# Mutations in a minibinder against a cupin domain protein

The target is a cupin domain protein from Actinomycetes.

Target sequence: MSHTRIVVSSSQSTTPSERATGTFTGEAWRDGILGRQDGMSVADVHFSPCARTNWHTHEGGQLLFIRSGEGYVGDQHGGSRVVAGDVVWTPPGVRHWHGAAADRCMLHTAVSLLGVEWSDPVSDAEYTQGIEGSTTP

Starting binder: MVTKEDFLKLVDEFAEKYGVYLKIFKGLVKSMDKYSPKTVEALYKAIVKFKEENKDIESEKEIGVAAKRLRYDLFDIIREEDLNR

Structure prediction before any mutation:
């Protein structure tokens, strides 16, 4: 009996999206692409305007592939604007957030490494400061 | 030319059946001014086609899966404009 070592996550999934709650502000929908495998997980998140994650860290870092729309990523030093086609690297232990722009939706694929530690919601004031103080890529 | 009112009316017609899953589509209305008229029309047509193809679905799971597929399709339409700028 043969056994493959390659893992494939089918694009033909029959699993509905999950409403991202508890660790997100606003309207967001999460789709698991690849469950935790060897310390890595892959998910897609669709954000409505203004929607964003809480502050959080990833023990091994996080890659974001911005697939569609416009959004922002922020850390303690401010925000950066991201658009479709951009790639974001958040190093291990860096406290950060990410979400859609105030007037655009955003979709990103997130590759998350090792554990996650969720913290407080990003307040409207922090979000606004992140957007208004951000740099273009 | 599709207006915000036309788009919102279409979304609201589905709200009773798909309401929770359609909230993100109201976000698209807020961003319509940021997209070309052709892209807005493509988004509208995709939702109309979805309505016609899925009018008989009654299962909560099937509704959720169909709405998921529509959401990816809509964001693909947005991506096409974003990458062609």
């Amino acid at each position: 009996m043969s056994h493959t070592r390659i893992v494939v996550s089918s694009s033909q999934s029959t699993t509905p999206s999950e409403r991202a709650t508890g660790t997100f502000t606003g309207e967001a929908w999460r789709d698991g692409i690849l469950g935790r495998q060897d310390g890595m997980s892959v998910a897609d998140v669709h954000f409505s305007p203004c929607a964003r994650t809480n502050w959080h860290t990833h023990e091994g870092g996080q890659l974001l592939f911005i697939r569609s729309g416009e959004g922002y990523v922020g850390d303690q030093h401010g925000g950066s604007r991201v658009v479709a086609g951009d790639v974001v690297w958040t190093p291990p232990g860096v406290r950060h957030w990410h979400g859609a722009a105030a007037d655009r939706c955003m979709l990103h694929t997130a590759v998350s490494l090792l554990g996650v530690e969720w913290s407080d919601p990003v307040s409207d004031a922090e979000y606004t400061q992140g957007i208004e103080g951000s740099t273009t890529p | 030319m599709v207006t915000k009112e036309d788009f919102l009316k279409l979304v609201d017609e589905f709200a009773e059946k798909y309401g929770v899953y359609l909230k993100i589509f109201k976000g698209l209305v807020k961003s319509m001014d940021k997209y070309s008229p052709k892209t807005v029309e493509a988004l509208y047509k995709a939702i109309v086609k979805f309505k016609e193809e899925n009018k008989d679905i009654e299962s909560e799971k099937e509704i959720g899966v169909a709405a998921k597929r529509l959401r990816y399709d809509l964001f693909d339409i947005i991506r096409e404009e974003d990458l062609n700028r």

All structures and binding outcomes here are computed predictions, untested by experiment.

## The contact faces of helices 2 and 4

Candidate 1 changes I to P at position 78 in the binder's helix 4, where isoleucine only grazes target S68 and G69. For this variant, predicted affinity falls sharply relative to the running best, the starting design. No reliable bound arrangement emerges. Proline lacks the backbone NH that a helix needs, so it probably distorts this one, and the mutation is dropped.

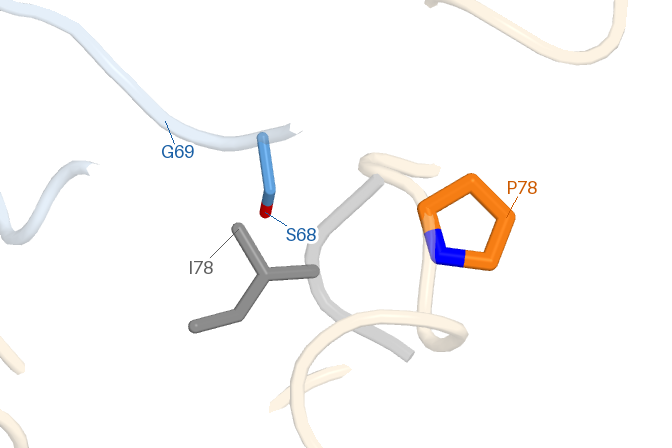
I to P at position 78 near target S68 and G69, overlaid on the earlier pose, with the old side chain gray, the new one orange and target residues blue. Each close-up shows one of several predicted models, with close polar atoms joined by dashes; a bond that most other predictions lack is treated as absent in the text.

Candidate 2 combines I to H at position 24, K to M at 68 and I to L at 78. Binder I24, in helix 2, rests on target W29, H46 and S48. Binder K68, in helix 4, forms a salt bridge with target D31, hydrogen bonds to the T15 backbone and touches P16. Should these mutations be made, predicted recognition of the target deteriorates greatly. The complex cannot be placed reliably. Lost hydrophobic contact and lost charge are both plausible causes.

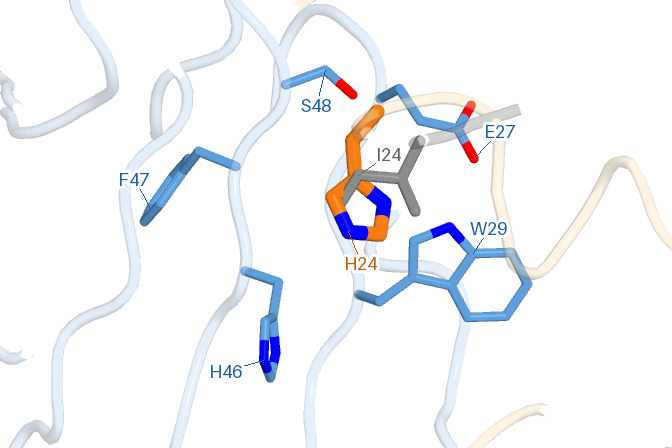
I to H at position 24, overlaid on the earlier pose, with target E27, W29, H46 and S48.

Candidate 3 changes Y to D at position 21, which lies against target W29, and R to Y at 85, which makes no lasting contact. The pair renders the binder neither more nor less potent in the prediction and is not kept. Binder D21 still touches target W29, although its negative charge sits near E27. An aromatic ring therefore seems dispensable here.

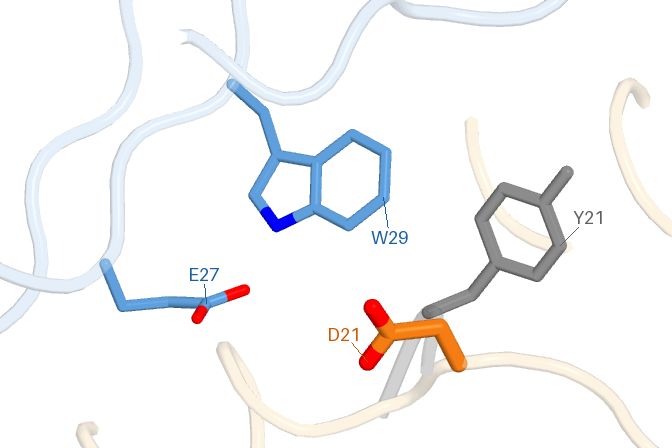
Y to D at position 21, with target E27 and W29.

## Helix 4 around target D31 and H46

Candidate 4 changes K to Q at position 68, the lysine paired with target D31. For this variant, computed affinity falls below that of the running best. Glutamine hydrogen bonds to both target D31 and the T15 backbone, but the salt bridge and the P16 contact are gone. A neutral hydrogen bond appears to be an incomplete substitute for a charge pair.

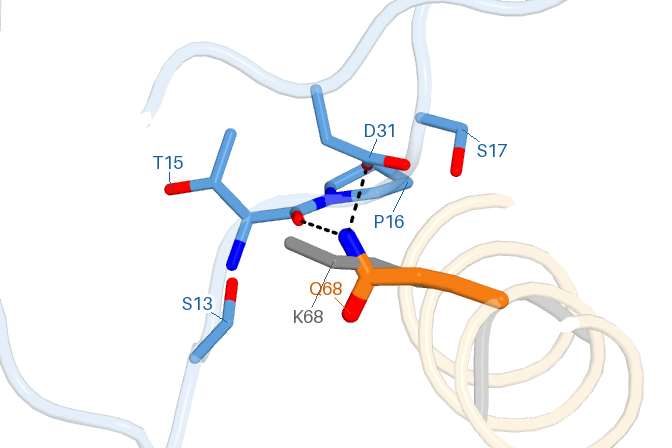
K to Q at position 68, with target T15, P16 and D31.

Candidate 5 combines G to M at position 27, F to Y at 75 and D to T at 82. Binder G27 skims target P49 and C105, while F75 nestles among target H46, S68, C105, M106 and L107. Binder D82 forms a salt bridge with target R104, hydrogen bonds to the G69 backbone and touches A84. With these mutations, recognition is expected to deteriorate. Binder Y75 keeps the ring's contacts and M27 reaches target S48 and P49, but T82 disengages. The lost salt bridge is a plausible, though not isolated, cause.

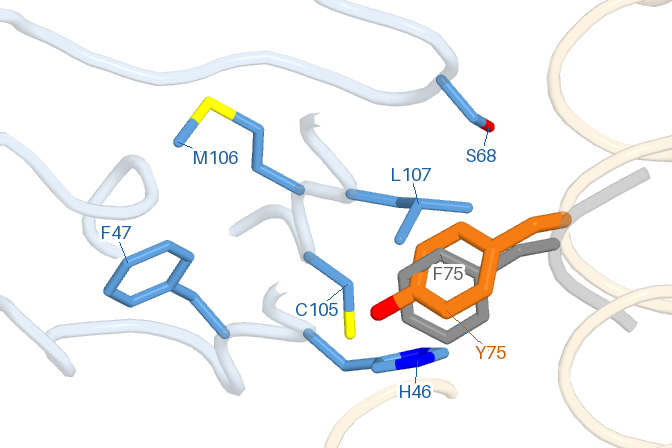
F to Y at position 75, with target H46, S68, C105, M106 and L107.

Candidate 6 changes K to L at position 68 and D to N at 82, residues that pair with target D31 and R104, respectively. This renders the binder far less potent in the prediction, with no dependable pose. Neutralizing both residues may remove charge pairs that orient helix 4.

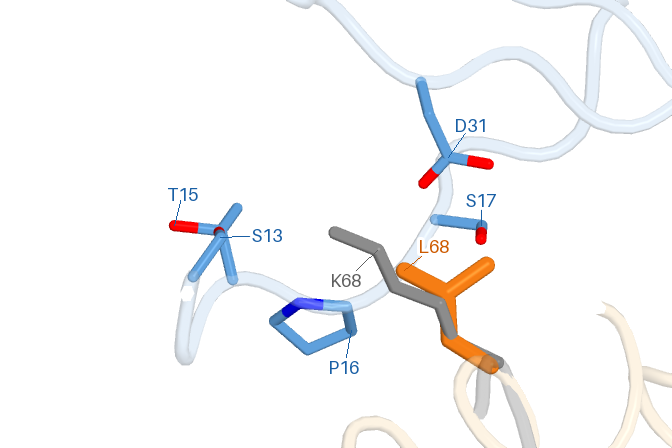
K to L at position 68, overlaid on the earlier pose, with target T15, P16 and D31.

Candidate 7 changes K to G at position 68, removing the side chain that reaches target T15 and D31. For this variant, modelled affinity falls. Glycine only brushes target S17 and may also loosen the helix. Together with the glutamine result, this points to the value of a positive charge here.

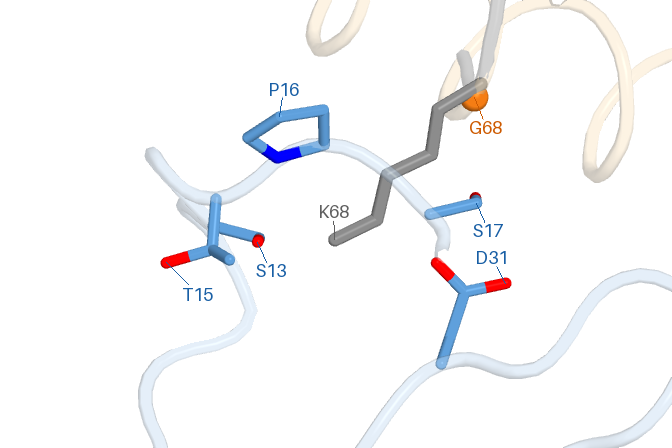
K to G at position 68, with target T15, S17 and D31.

Candidate 8 changes Y to Q at position 72. The tyrosine lies across target D31, D44 and H46 and hydrogen bonds to D44. Should this mutation be made, predicted recognition deteriorates. Glutamine hardly reaches target D31, and binder K68 loses its salt bridge. The ring probably both covers this stretch of strand and supports the neighboring charge pair.

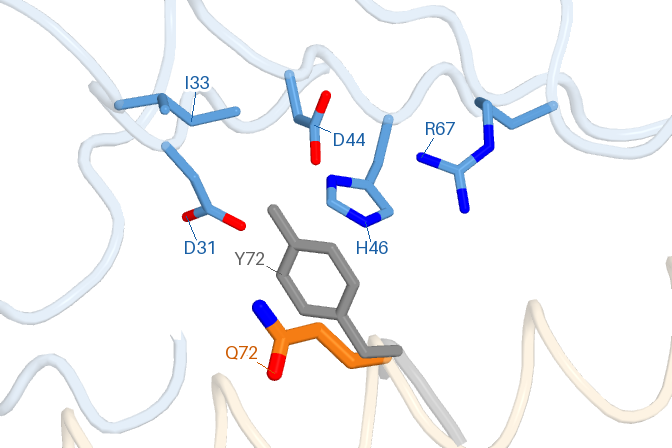
Y to Q at position 72, with target D31, D44 and H46.

## Helix 2, the adjoining loop and helix 4

Candidate 9 combines G to I at position 27, G to D at 64 and F to Y at 75. The glycines lightly touch target P49 and C105, and P16, respectively, and F75 occupies the patch beside target L107. These mutations render the binder much less potent in the model. Binder I27 meets target P49, D64 meets P16 and Y75 retains its contacts, but binder I24 leaves target H46. Added bulk may displace helix 2, although the tyrosine's hydroxyl could also carry a cost.

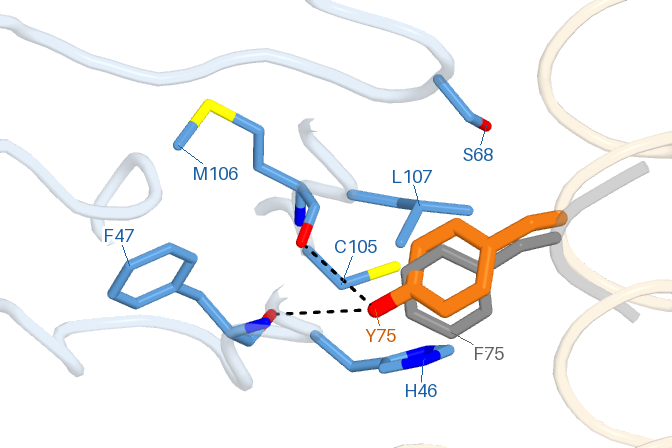
F to Y at position 75, with target H46, S68, C105, M106 and L107.

Candidate 10 combines Y to M at position 35, V to L at 65 and I to P at 78. Binder Y35, in a loop, hydrogen bonds to target R104, V65 rests on target T14 and P16, and I78 is marginal to the interface. For this variant, predicted affinity falls steeply. The binder shifts, bringing M35 against target P49 and L65 against Q12 and T14, while P78 touches nothing consistently. Given candidate 1, proline is the likeliest cause.

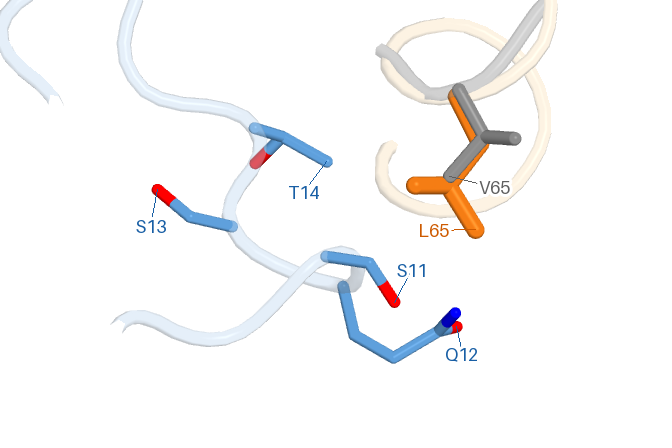
V to L at position 65, with the old binder overlaid on the new pose, near target Q12 and T14.

Candidate 11 combines K to L at position 23, V to A at 29 and I to L at 47. Binder K23 touches target E27 but lies close to the like-charged R19, and the other two residues have no persistent contact. With these mutations, recognition is predicted to improve greatly, and this design replaces the starting one as the running best. Binder L23 only skims target R19 and E27, and A29 and L47 remain off the interface. Relief of charge repulsion is a reasonable explanation, but changes within the binder's fold may contribute.

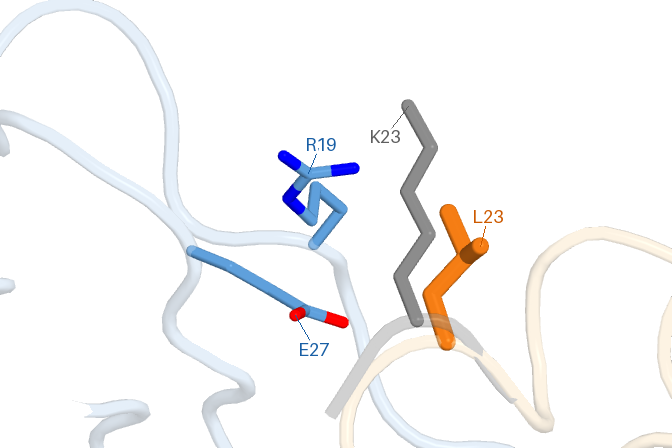
K to L at position 23, with target R19 and E27.

Candidate 12 changes F to D at position 75, the ring set among target H46, S68, C105, M106 and L107. This renders the binder far less potent in the prediction. Aspartate gains a salt bridge to target R67 and a hydrogen bond to S68, and still touches L107, but abandons H46, C105 and M106. Binder R71 also loses its bonds to target D31 and H46. The new polar contacts apparently cannot replace a large nonpolar ring.

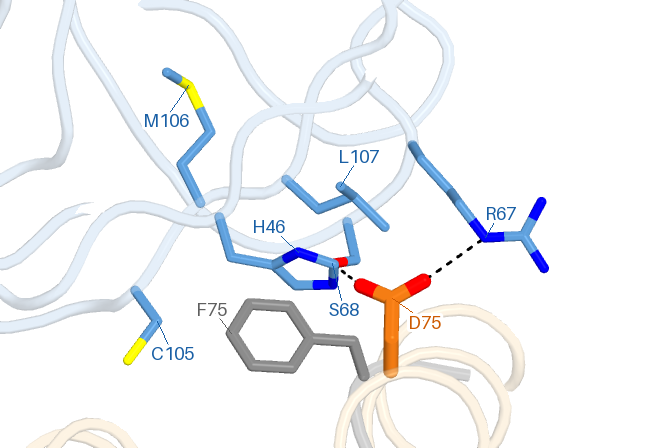
F to D at position 75, with target H46, R67, S68 and L107.

Candidate 13 combines V to E at position 20, Y to E at 21 and Y to R at 72. The first two residues lie on target W29, and the third spans target D31, D44 and H46. For this variant, computed affinity falls sharply. Binder E21 stays on target W29, but E20 nearly loses it, and R72 scarcely reaches target D31 despite the complementary charge. Losing the ring at 72 probably contributes, as in candidate 8.

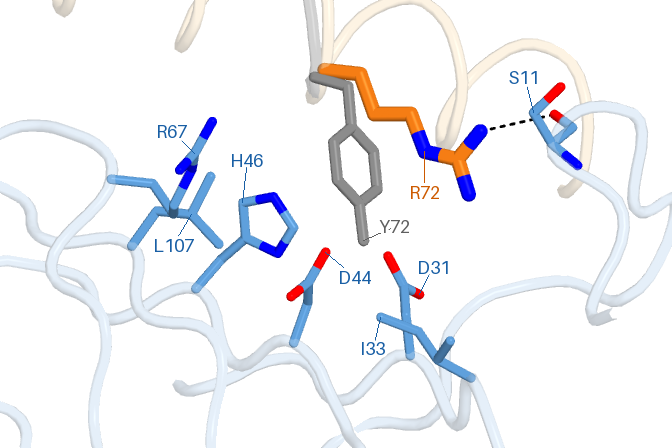
Y to R at position 72, with target D31, D44 and H46.

## Helix 4 and the periphery of the interface

Candidate 14 changes I to K at position 63, a helix 4 residue without lasting target contact. Should this mutation be made, predicted recognition improves, and the design becomes the running best. The lysine also stays clear of the target. Binder K61 gains contact with target T14 while other contacts lapse, so the interface offers no clear explanation.

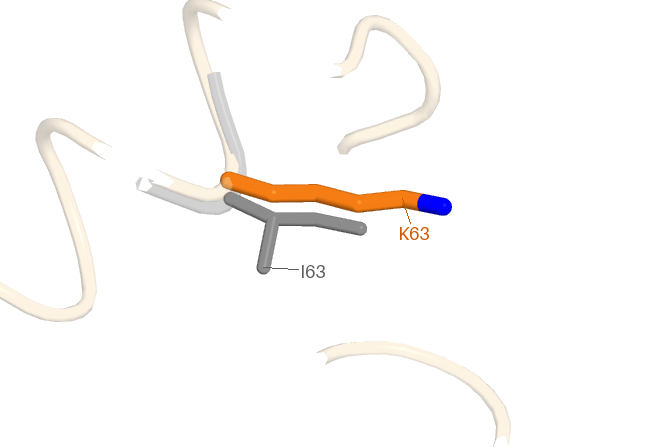
I to K at position 63, with no target residue close enough to draw.

Candidate 15 combines G to F at position 27, Y to K at 35 and R to Q at 71. Binder G27 grazes target S48, P49 and C105, and Y35 leans on target R104. Binder R71 forms a salt bridge with target D31 and hydrogen bonds to S17 and H46. These mutations render the binder much less potent in the model. Binder F27 meets target P49 and C105, K35 disengages, and Q71 keeps only target H46. Both the broken polar network and crowding of helix 2 may be responsible.

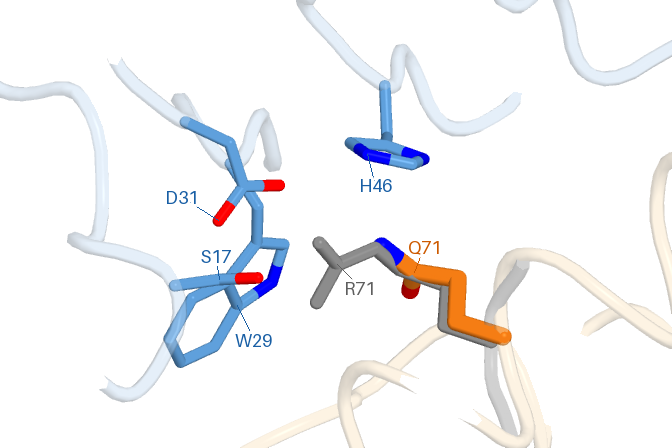
R to Q at position 71, with target S17, D31 and H46.

Candidate 16 again changes G to F at position 27, now with V to M at 65 and R to T at 71. The valine touches target T14 and P16, and the arginine links target S17, D31 and H46. For this variant, predicted affinity falls steeply. Binder M65 spreads along target S13 to P16 and F27 touches C105, but T71 merely rests on H46. The extra nonpolar contact seems unable to offset the missing arginine, the bulk at 27, or both.

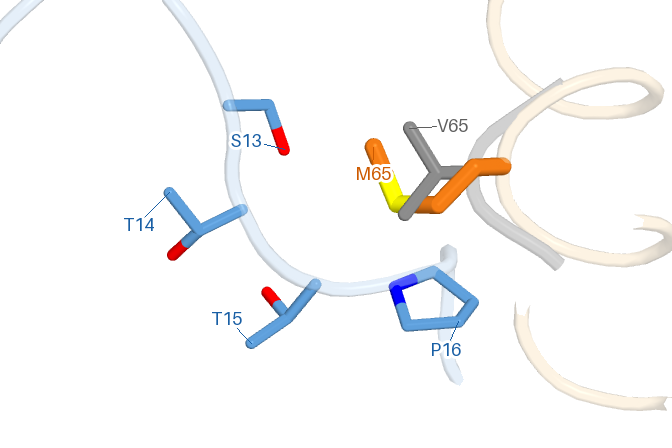
V to M at position 65, with target S13, T14, T15 and P16.

Candidate 17 changes L to A at position 83, where the end of helix 4 touches target A84. With this mutation, recognition is expected to deteriorate. Alanine makes no lasting contact, and binder R79 loses its hydrogen bond to the target's R67 backbone. The larger side chain may help seat this end of the helix.

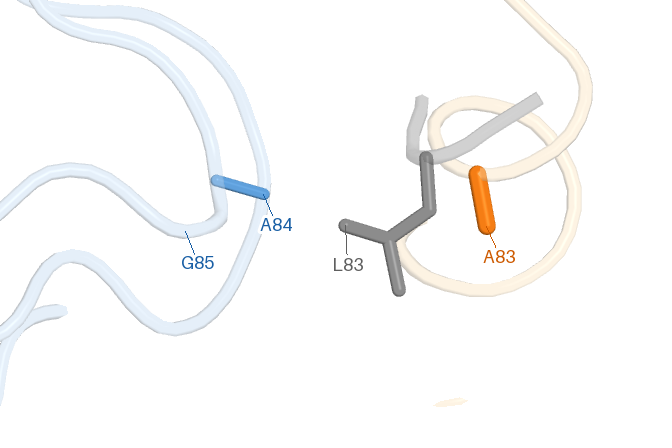
L to A at position 83, with target A84 and G85.

Candidate 18 changes R to I at position 71, the residue bonded to target S17, D31 and H46, and D to L at 76, which now only grazes target R67. The pair renders the binder far less potent in the prediction. Binder I71 touches only target H46, and L76 is out of contact. Every replacement of R71 loses the salt bridge and accompanies a large predicted decline, implicating the arginine, although none changes it alone.

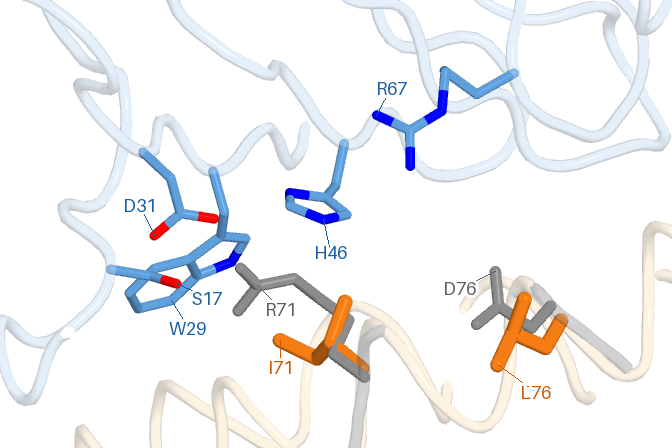
R to I at position 71 and D to L at 76, with target S17, D31, H46 and R67.

Candidate 19 changes A to K at position 15 in helix 1 and L to V at 22 in helix 2, neither in steady contact with the target. For this variant, computed affinity rises, and both mutations are kept. The new residues also stay off the interface. Binder V20 regains target W29, I24 regains H46, and Y35 recovers its hydrogen bond to R104, while some other contacts lapse. An indirect adjustment of helix 2 is possible, but the contacts do not establish the cause.

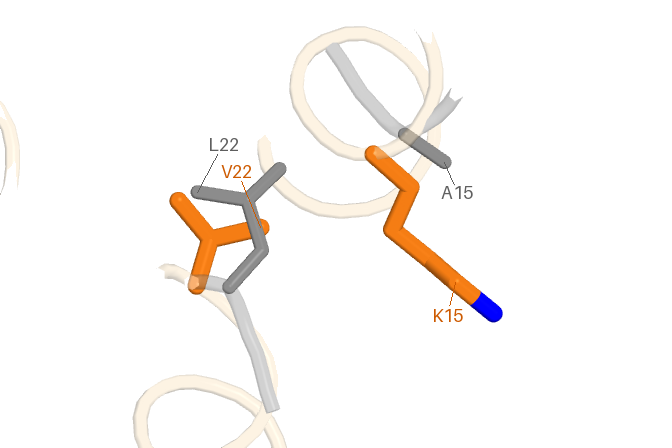
A to K at position 15 and L to V at 22, with no target residue close enough to draw.

## The interface as a whole

Candidate 19 is the best design overall, carrying the mutations of candidates 11, 14 and 19. Its interface is confidently modelled, and its predicted binding is far better than that of the starting design.

Final binder: MVTKEDFLKLVDEFKEKYGVYVLIFKGLAKSMDKYSPKTVEALYKALVKFKEENKDIESEKEKGVAAKRLRYDLFDIIREEDLNR

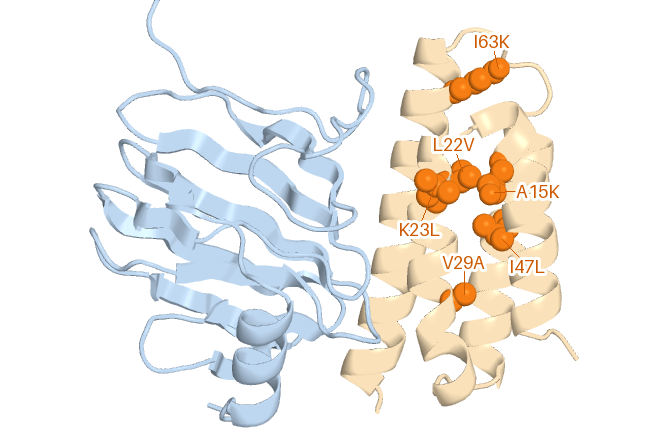
The final complex, with the target pale blue, the binder pale orange and side chains that differ from the start as orange spheres.

The predictions favor a binder anchored by helix 4. Position 75 needs a large nonpolar ring against target H46 and C105 to L107, and position 72 a tyrosine reaching target D44 and H46. Lysine at 68 and, on less direct evidence, arginine at 71 supply positive charge to target D31. Further along, the modelled interface uses binder R79 against target R67 and S68, and D82 opposite R104, and leucine is preferred to alanine at 83. On helix 2, binder V20 and I24 give nonpolar cover to target W29, while position 21 appears more tolerant.

The predictions argue against proline at 78, uncharged residues facing target D31, and flexible or charged replacements for the rings at 72 and 75. More tentatively, they disfavor bulk at 27 and a positive charge at 23, beside target R19. Every predicted gain leaves the helix 4 anchors in place and changes only residues at the edge of the interface or outside it.